Minibinder mutations against a bacterial ArsR-family regulator

The target is a bacterial transcriptional regulator of the ArsR family. Its binding site is a mostly helical surface, rich in leucine and other hydrophobic residues, with polar side chains among them.

Target sequence: MSTAARALPHPDLVDVDLPQVLFALSDPTRLHLVRELDAQGPLSVAQCQAAGGDVPKSTFSHHLRTLREAGLIWSIPDGRRRTIELRRDDVDHRFPGLLAAVLATGRGGATAPDLPDLTPAPSRSASTVRATS

Starting design, an 80-residue minibinder: GKDDDDDEDLIKELERFAEEVLEAISKSKDPNMRLLAELLRALYEAFIKSPKRSSEEIREFREFLKQFRAEIRRQISDDD

All structures and outcomes here come from computational predictions of the binding interface, and none has been measured.

The starting binder meets the target with its second and third helices. Helix 2 lies across target residues from Leu22 to Leu31 and reaches target Leu98, Val102, Leu115 and Leu118. Helix 3 covers target Leu18, Pro19, Leu22, Phe23 and Leu118. Each mutant is made from, and compared with, the best binder so far, called the working design.

Now, when it comes to p.Phe64Gln, predicted binding to the target gets better. In helix 3, the phenylalanine rests against target Leu18, Pro19, Leu22 and Leu118. Glutamine instead lies against target Asp17 and Leu18 and hydrogen-bonds to the Leu18 backbone, which a phenyl ring cannot do. The binder also shifts: its Leu40 meets target Leu22, its Leu43 moves from target Leu22 to Leu18, and its Glu60 forms a salt bridge with target Arg94. Both the hydrogen bond and the new seating may contribute. This mutant becomes the working design.

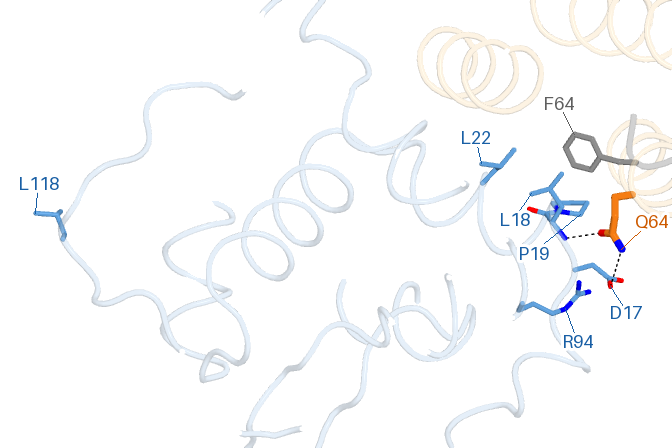
The p.Phe64Gln site, with the old side chain gray, the new one orange, and target Asp17, Leu18, Pro19, Leu22, Arg94 and Leu118 blue. Each close-up shows one of several predicted models, with close polar atoms joined by dashes; the description keeps to bonds found in a majority of the models.

The p.Ala42Val + p.Ile72Leu variant is predicted to be a far weaker binder than the working design. Binder Ala42 in helix 2 only grazes target Ala101 and Thr105, as binder Ile72 in helix 3 does target Phe23. The mutant cannot be placed reliably on the target. A branched valine may crowd a close approach between the proteins, but the two mutations are not tested apart.

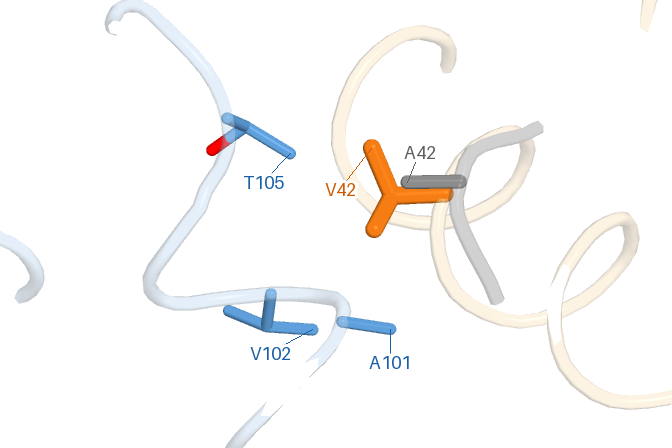
The p.Ala42Val site, laid onto the earlier pose, with target Ala101, Val102 and Thr105.

Per the model, p.Ala42Tyr + p.Gln64Leu probably impairs recognition of the target severely. No dependable bound structure emerges. Tyrosine puts a large ring where a methyl group faces target Ala101 and Thr105, and leucine lacks the amide suited to bonding with the target's Leu18 backbone. Either could be responsible.

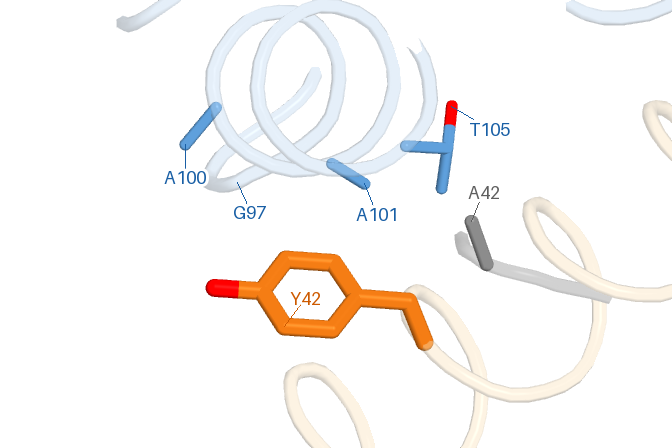
The p.Ala42Tyr site with target Gly97, Ala100, Ala101 and Thr105.

When it comes to p.Leu36Phe + p.Glu60Arg + p.Gln75Arg, modelled binding gets worse. Binder position 36 in helix 2 still touches target Leu22, Phe23 and Ser26, and position 75 in helix 3 still touches target Phe23. The charge reversal at 60 removes the salt bridge to target Arg94, while binder Gln64 loses both its contact with target Asp17 and its backbone hydrogen bond. These polar losses plausibly matter, though no single mutation can be blamed.

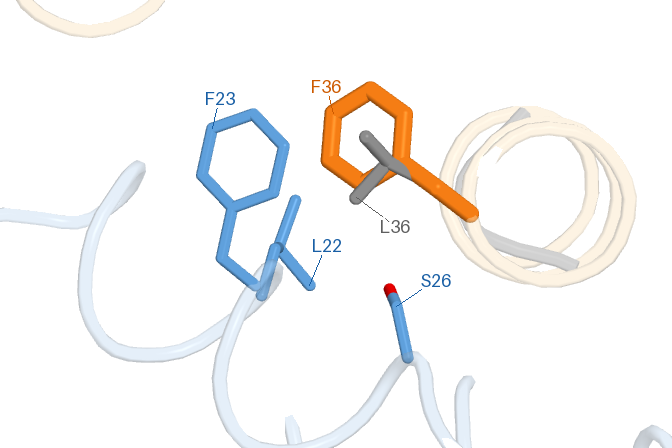
The p.Leu36Phe site with target Leu22, Phe23 and Ser26.

The p.Leu35Met + p.Glu71Asp variant is expected to bind more weakly than the working design. Methionine in helix 2 keeps the leucine's partners, target Ser26, Asp27, Pro28 and Leu31. In helix 3, the shorter aspartate gives up the glutamate's contact with target Phe23 and only brushes target Pro19. The cost could lie in that lost reach or in methionine's greater flexibility.

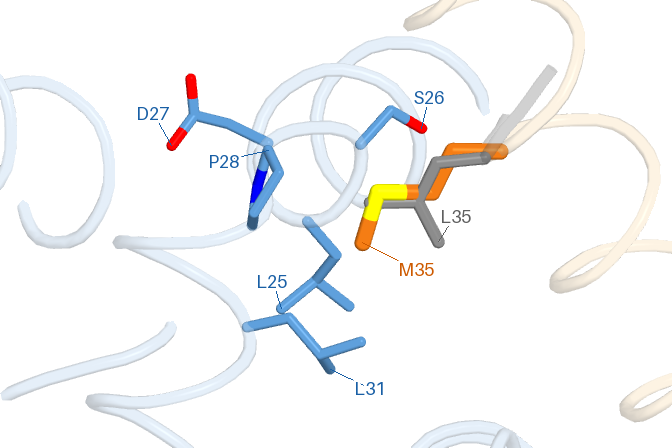
The p.Leu35Met site with target Leu25, Ser26, Asp27, Pro28 and Leu31.

Per the model, p.Leu36Phe + p.Gln67His probably impairs recognition of the target. The ring at 36 again keeps the leucine's neighbours. Binder Gln67 in helix 3 lies against target Asp17, whereas histidine leaves it and scarcely reaches target Pro19. Binder Ala42 settles against target Ala101, apparently too small a gain to offset the pair of mutations.

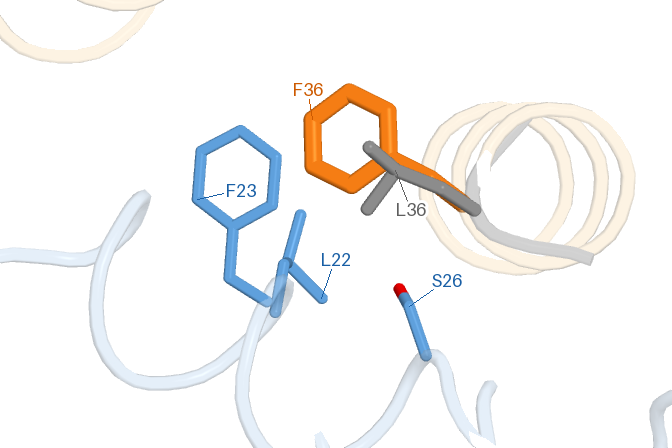
Target Leu22, Phe23 and Ser26 around p.Leu36Phe.

Now, with p.Leu39His + p.Gln64Lys, predicted binding gets much worse. Binder Leu39 in helix 2 sits against target Leu25 and Val102, a greasy setting likely to suit a polar imidazole poorly. Lysine might seem a good partner for target Asp17, but it replaces the glutamine that bonds to the target's Leu18 backbone. The mutant has no trustworthy placement, so both explanations are inferences.

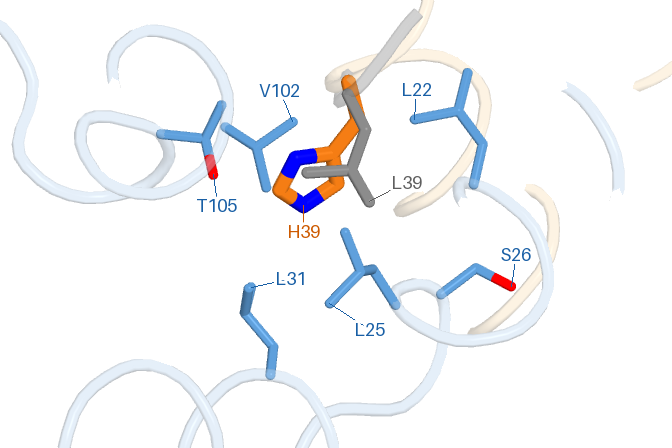
The p.Leu39His site, laid onto the earlier pose, with target Leu22, Leu25, Ser26, Leu31, Val102 and Thr105.

The p.Ala42Lys + p.Glu60Phe + p.Glu71Arg variant is computed to be a far weaker binder than the working design. Its position on the target is uncertain. The mutations put a long, charged side chain near target Ala101, remove the acid that pairs with target Arg94, and reverse the charge beside target Phe23. Any of these might unseat the binder.

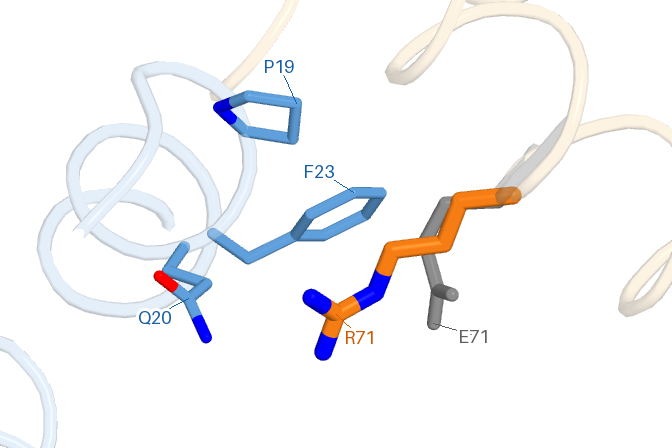
The p.Glu71Arg site, laid onto the earlier pose, with target Pro19, Gln20 and Phe23.

Per the model, p.Ile48Met + p.Gln67Met probably enhances recognition of the target. Binder position 48 in helix 2 has no lasting contact with the target in either form. At 67, methionine keeps the glutamine's contact with target Asp17 and adds target Pro19, whose ring suits a flexible, nonpolar partner. That is the visible gain, although an indirect effect of binder Met48 cannot be excluded. Both mutations join p.Phe64Gln in the working design.

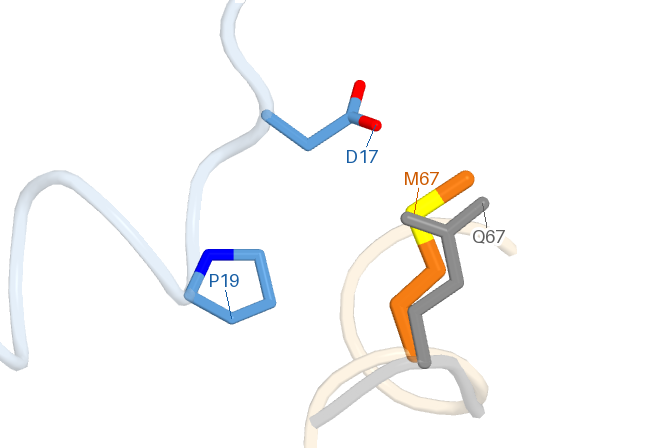
The p.Gln67Met site, with the old binder laid onto the new pose, beside target Asp17 and Pro19.

When it comes to p.Met33Leu, modelled binding gets much worse. Binder Met33 in helix 2 leans on target Phe23, which leucine hardly reaches. The binder shifts, and its Met67 comes away from target Pro19. Although the swap looks conservative, methionine's longer, unbranched chain seems to be needed to meet the aromatic ring and keep the binder seated.

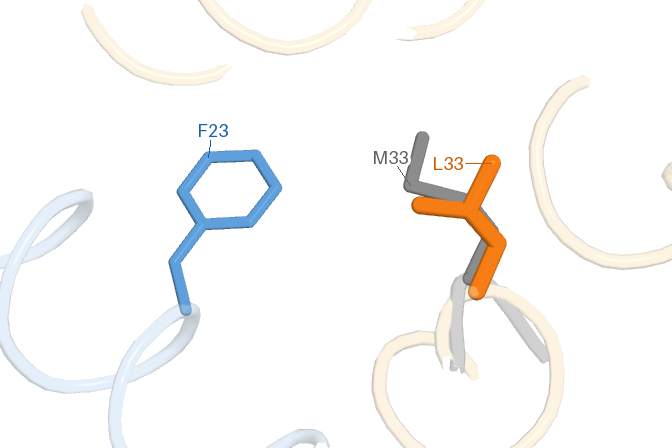
The p.Met33Leu site with target Phe23.

The p.Ala46Asp + p.Phe68Arg variant is predicted to bind far more weakly than the working design. Binder Ala46 in helix 2 lightly touches target Ala101, and binder Phe68 in helix 3 covers target Pro19 and Leu22. Both mutations bring charge to nonpolar surface, where shedding water is likely to be costly. No reliable complex is available to check this.

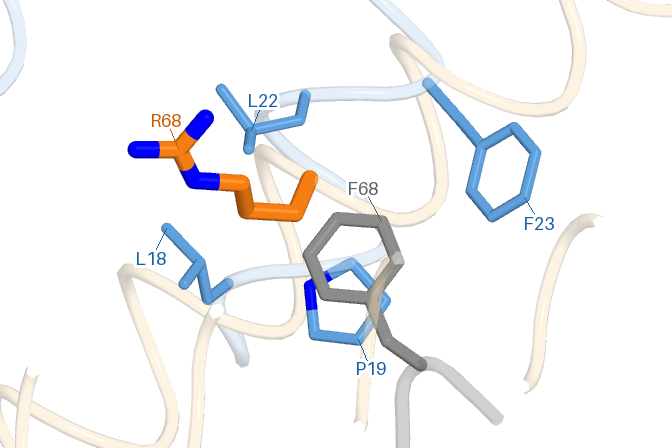
The p.Phe68Arg site, laid onto the earlier pose, with target Leu18, Pro19, Leu22 and Phe23.

Per the model, p.Gln64Val + p.Gln75Leu probably impairs recognition greatly. In the working design, binder Gln64 now hydrogen-bonds to target Asp17 as well as to the Leu18 backbone. Valine retains only a nonpolar contact with target Leu18. Leucine at 75 loses the glutamine's hold on target Phe23, and the binder moves. Making these positions more hydrophobic appears to sacrifice hydrogen bonding and reach for nothing in return.

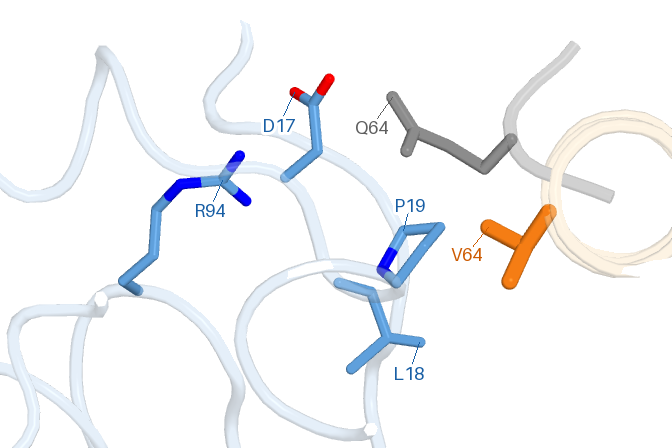
The p.Gln64Val site with target Asp17, Leu18, Pro19 and Arg94.

Now, for p.Phe47Tyr + p.Glu57Tyr, computed binding gets much worse. Neither binder Phe47 in helix 2 nor binder Glu57 in helix 3 touches the target consistently, yet the mutant finds no convincing bound position. The contacts do not explain this result.

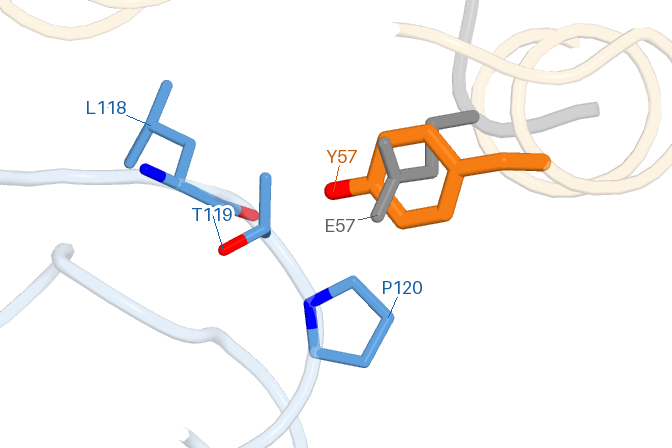
The p.Glu57Tyr site, laid onto the earlier pose, with target Leu118, Thr119 and Pro120.

The p.Leu36Phe variant, with no accompanying mutation, is predicted to be a far weaker binder than the working design. The ring keeps target Leu22 and Phe23 but loses target Ser26, and binder Gln64 loses its hydrogen bond to target Asp17. Here the harm belongs to this mutation alone, perhaps because its bulk disturbs the fit further along the interface. It may also have contributed in the earlier mutants that carry it.

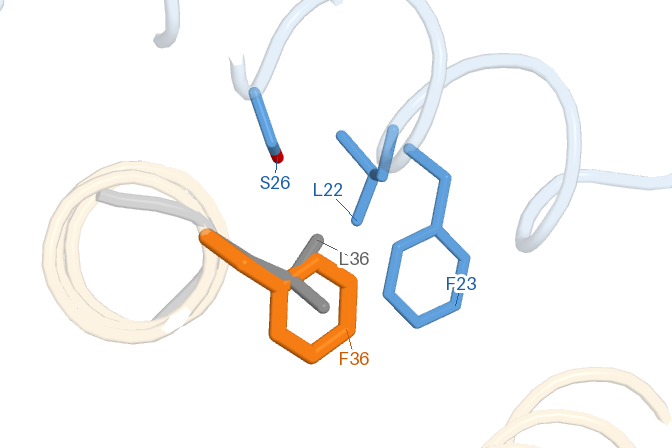
A close view of p.Leu36Phe beside target Leu22, Phe23 and Ser26.

Per the model, p.Glu15Arg + p.Leu22Ile + p.Phe68Leu probably enhances recognition of the target. Binder positions 15 and 22 lie in helix 1 and make no persistent target contact before or after. At 68, leucine keeps target Pro19 and trades the target's Leu22 for Phe23, while binder Leu40 also leaves target Leu22. The smaller side chain may fit better between the proline and phenylalanine rings, but the helix 1 mutations could act indirectly, so the credit cannot be assigned. All three enter the working design.

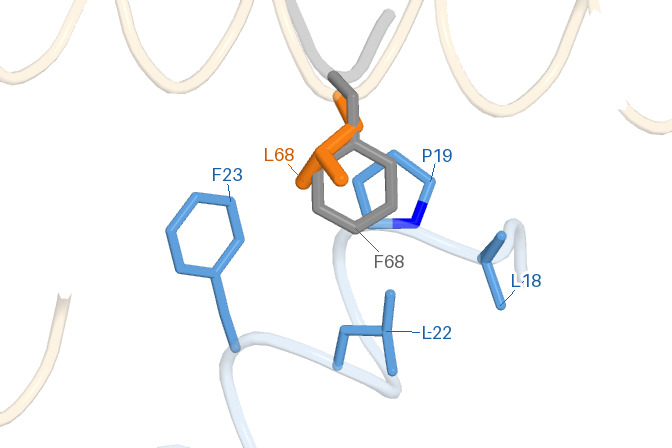
The p.Phe68Leu site with target Leu18, Pro19, Leu22 and Phe23.

When it comes to p.Leu35Phe + p.Glu60Asp, predicted binding gets much worse. Phenylalanine keeps target Ser26, Asp27, Pro28 and Leu31 and adds target Arg107. Binder Glu60 by now has no stable partner on the target, and aspartate restores the salt bridge to target Arg94. These gains leave the outcome unexplained, and show that added contacts need not make a better design.

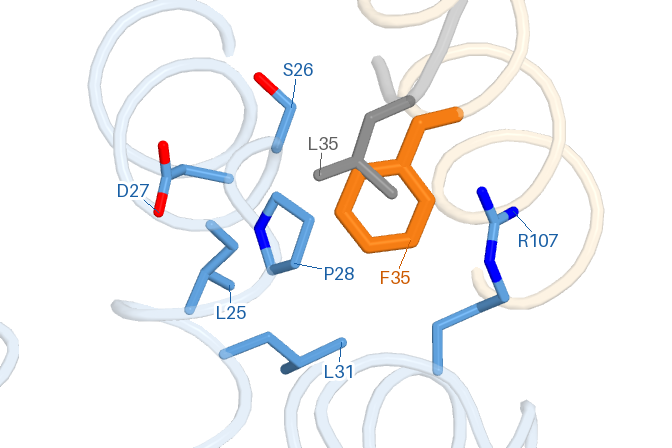
The p.Leu35Phe site with target Leu25, Ser26, Asp27, Pro28, Leu31 and Arg107.

The p.Asn32Leu + p.Glu57Tyr + p.Glu60Leu variant is expected to be a far weaker binder than the working design. Binder Asn32 in helix 2 sits against target Ser26, a polar loop residue that may suit an amide better than a leucine. The two glutamates have no regular target contact, though replacing them makes helix 3 less polar. The mutant's placement is unreliable, and the cause remains open.

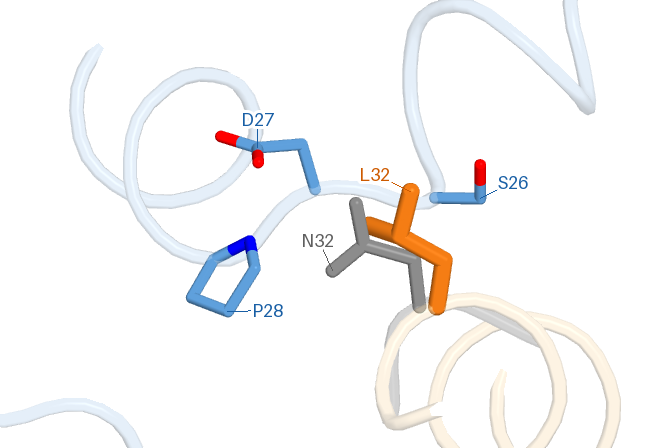
The p.Asn32Leu site with target Ser26, Asp27 and Pro28.

Per the model, p.Ala46Ser probably leaves recognition of the target about as it is. Serine, like alanine, just skims target Ala101, which suggests there is room for a small, uncharged hydroxyl but little for it to do. The working design keeps alanine.

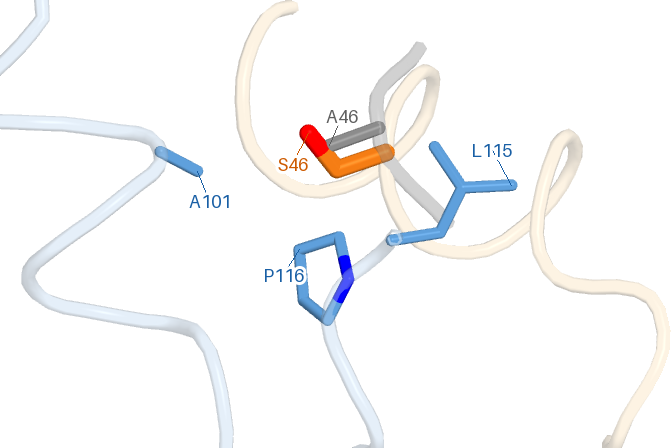
The p.Ala46Ser site with target Ala101, Leu115 and Pro116.

Now, when it comes to p.Arg53Lys, predicted binding stays about where it was. This position is in the binder's loop between helices 2 and 3, and neither side chain engages the target steadily. The positive charge is also preserved, so a neutral result is reasonable. The working design keeps arginine.

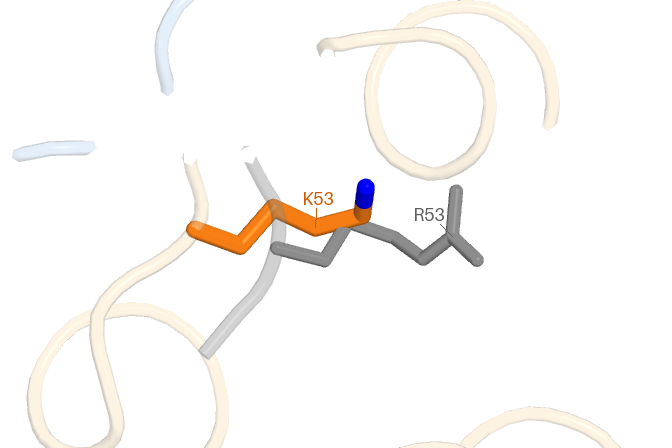
The p.Arg53Lys site, with no target residue near enough to be drawn.

The best design overall carries p.Glu15Arg + p.Leu22Ile + p.Ile48Met + p.Phe64Gln + p.Gln67Met + p.Phe68Leu. It is predicted to bind far better than the starting design, and its interface is modelled with confidence.

Final sequence: GKDDDDDEDLIKELRRFAEEVIEAISKSKDPNMRLLAELLRALYEAFMKSPKRSSEEIREFREQLKMLRAEIRRQISDDD

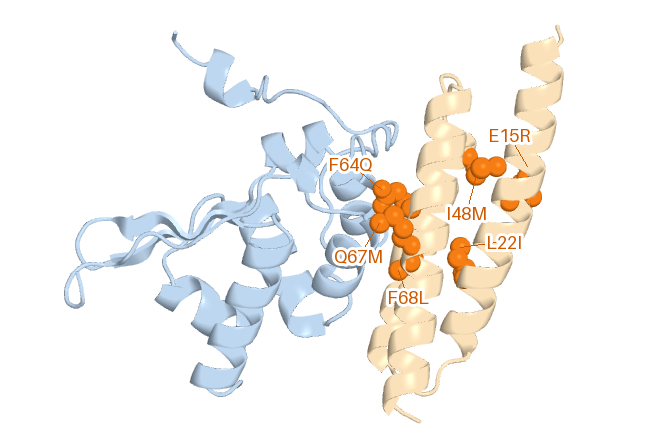
The whole final complex, with the target pale blue, the binder pale orange, and side chains that differ from the start as orange spheres.

Against this target, the predictions favor a mainly aliphatic face on binder helix 2. Binder Leu35 covers target Ser26 to Pro28 and Leu31, and binder Leu36 covers target Leu22, Phe23 and Ser26. Binder Leu39 meets target Leu25 and Val102, and binder Leu43 meets target Leu18 and Leu98. Alongside them, the binder keeps a polar Asn32 by target Ser26 and a small Ala42 by target Ala101. Target Phe23 is surrounded by binder Met33, Leu36, Leu68, Glu71 and Gln75, and side-chain reach seems to matter there, most clearly at 33.

On helix 3, the predictions favor glutamine at 64, hydrogen-bonded to target Asp17 and the Leu18 backbone. Nonpolar residues flank it, with binder Phe61 on target Leu18 and binder Met67 and Leu68 on target Pro19, although those last two are supported only in combination with other mutations. A salt bridge to target Arg94 appears dispensable, and serine at binder position 46 and lysine at 53 are tolerated.

The clearest things to avoid in the binder are phenylalanine at 36 or 64 and leucine at 33. With less certainty, because the mutations come in groups, the predictions also disfavor larger residues at 42, polar or charged ones at 39 and 68, an acid at 46, and replacing Leu35 or Gln64.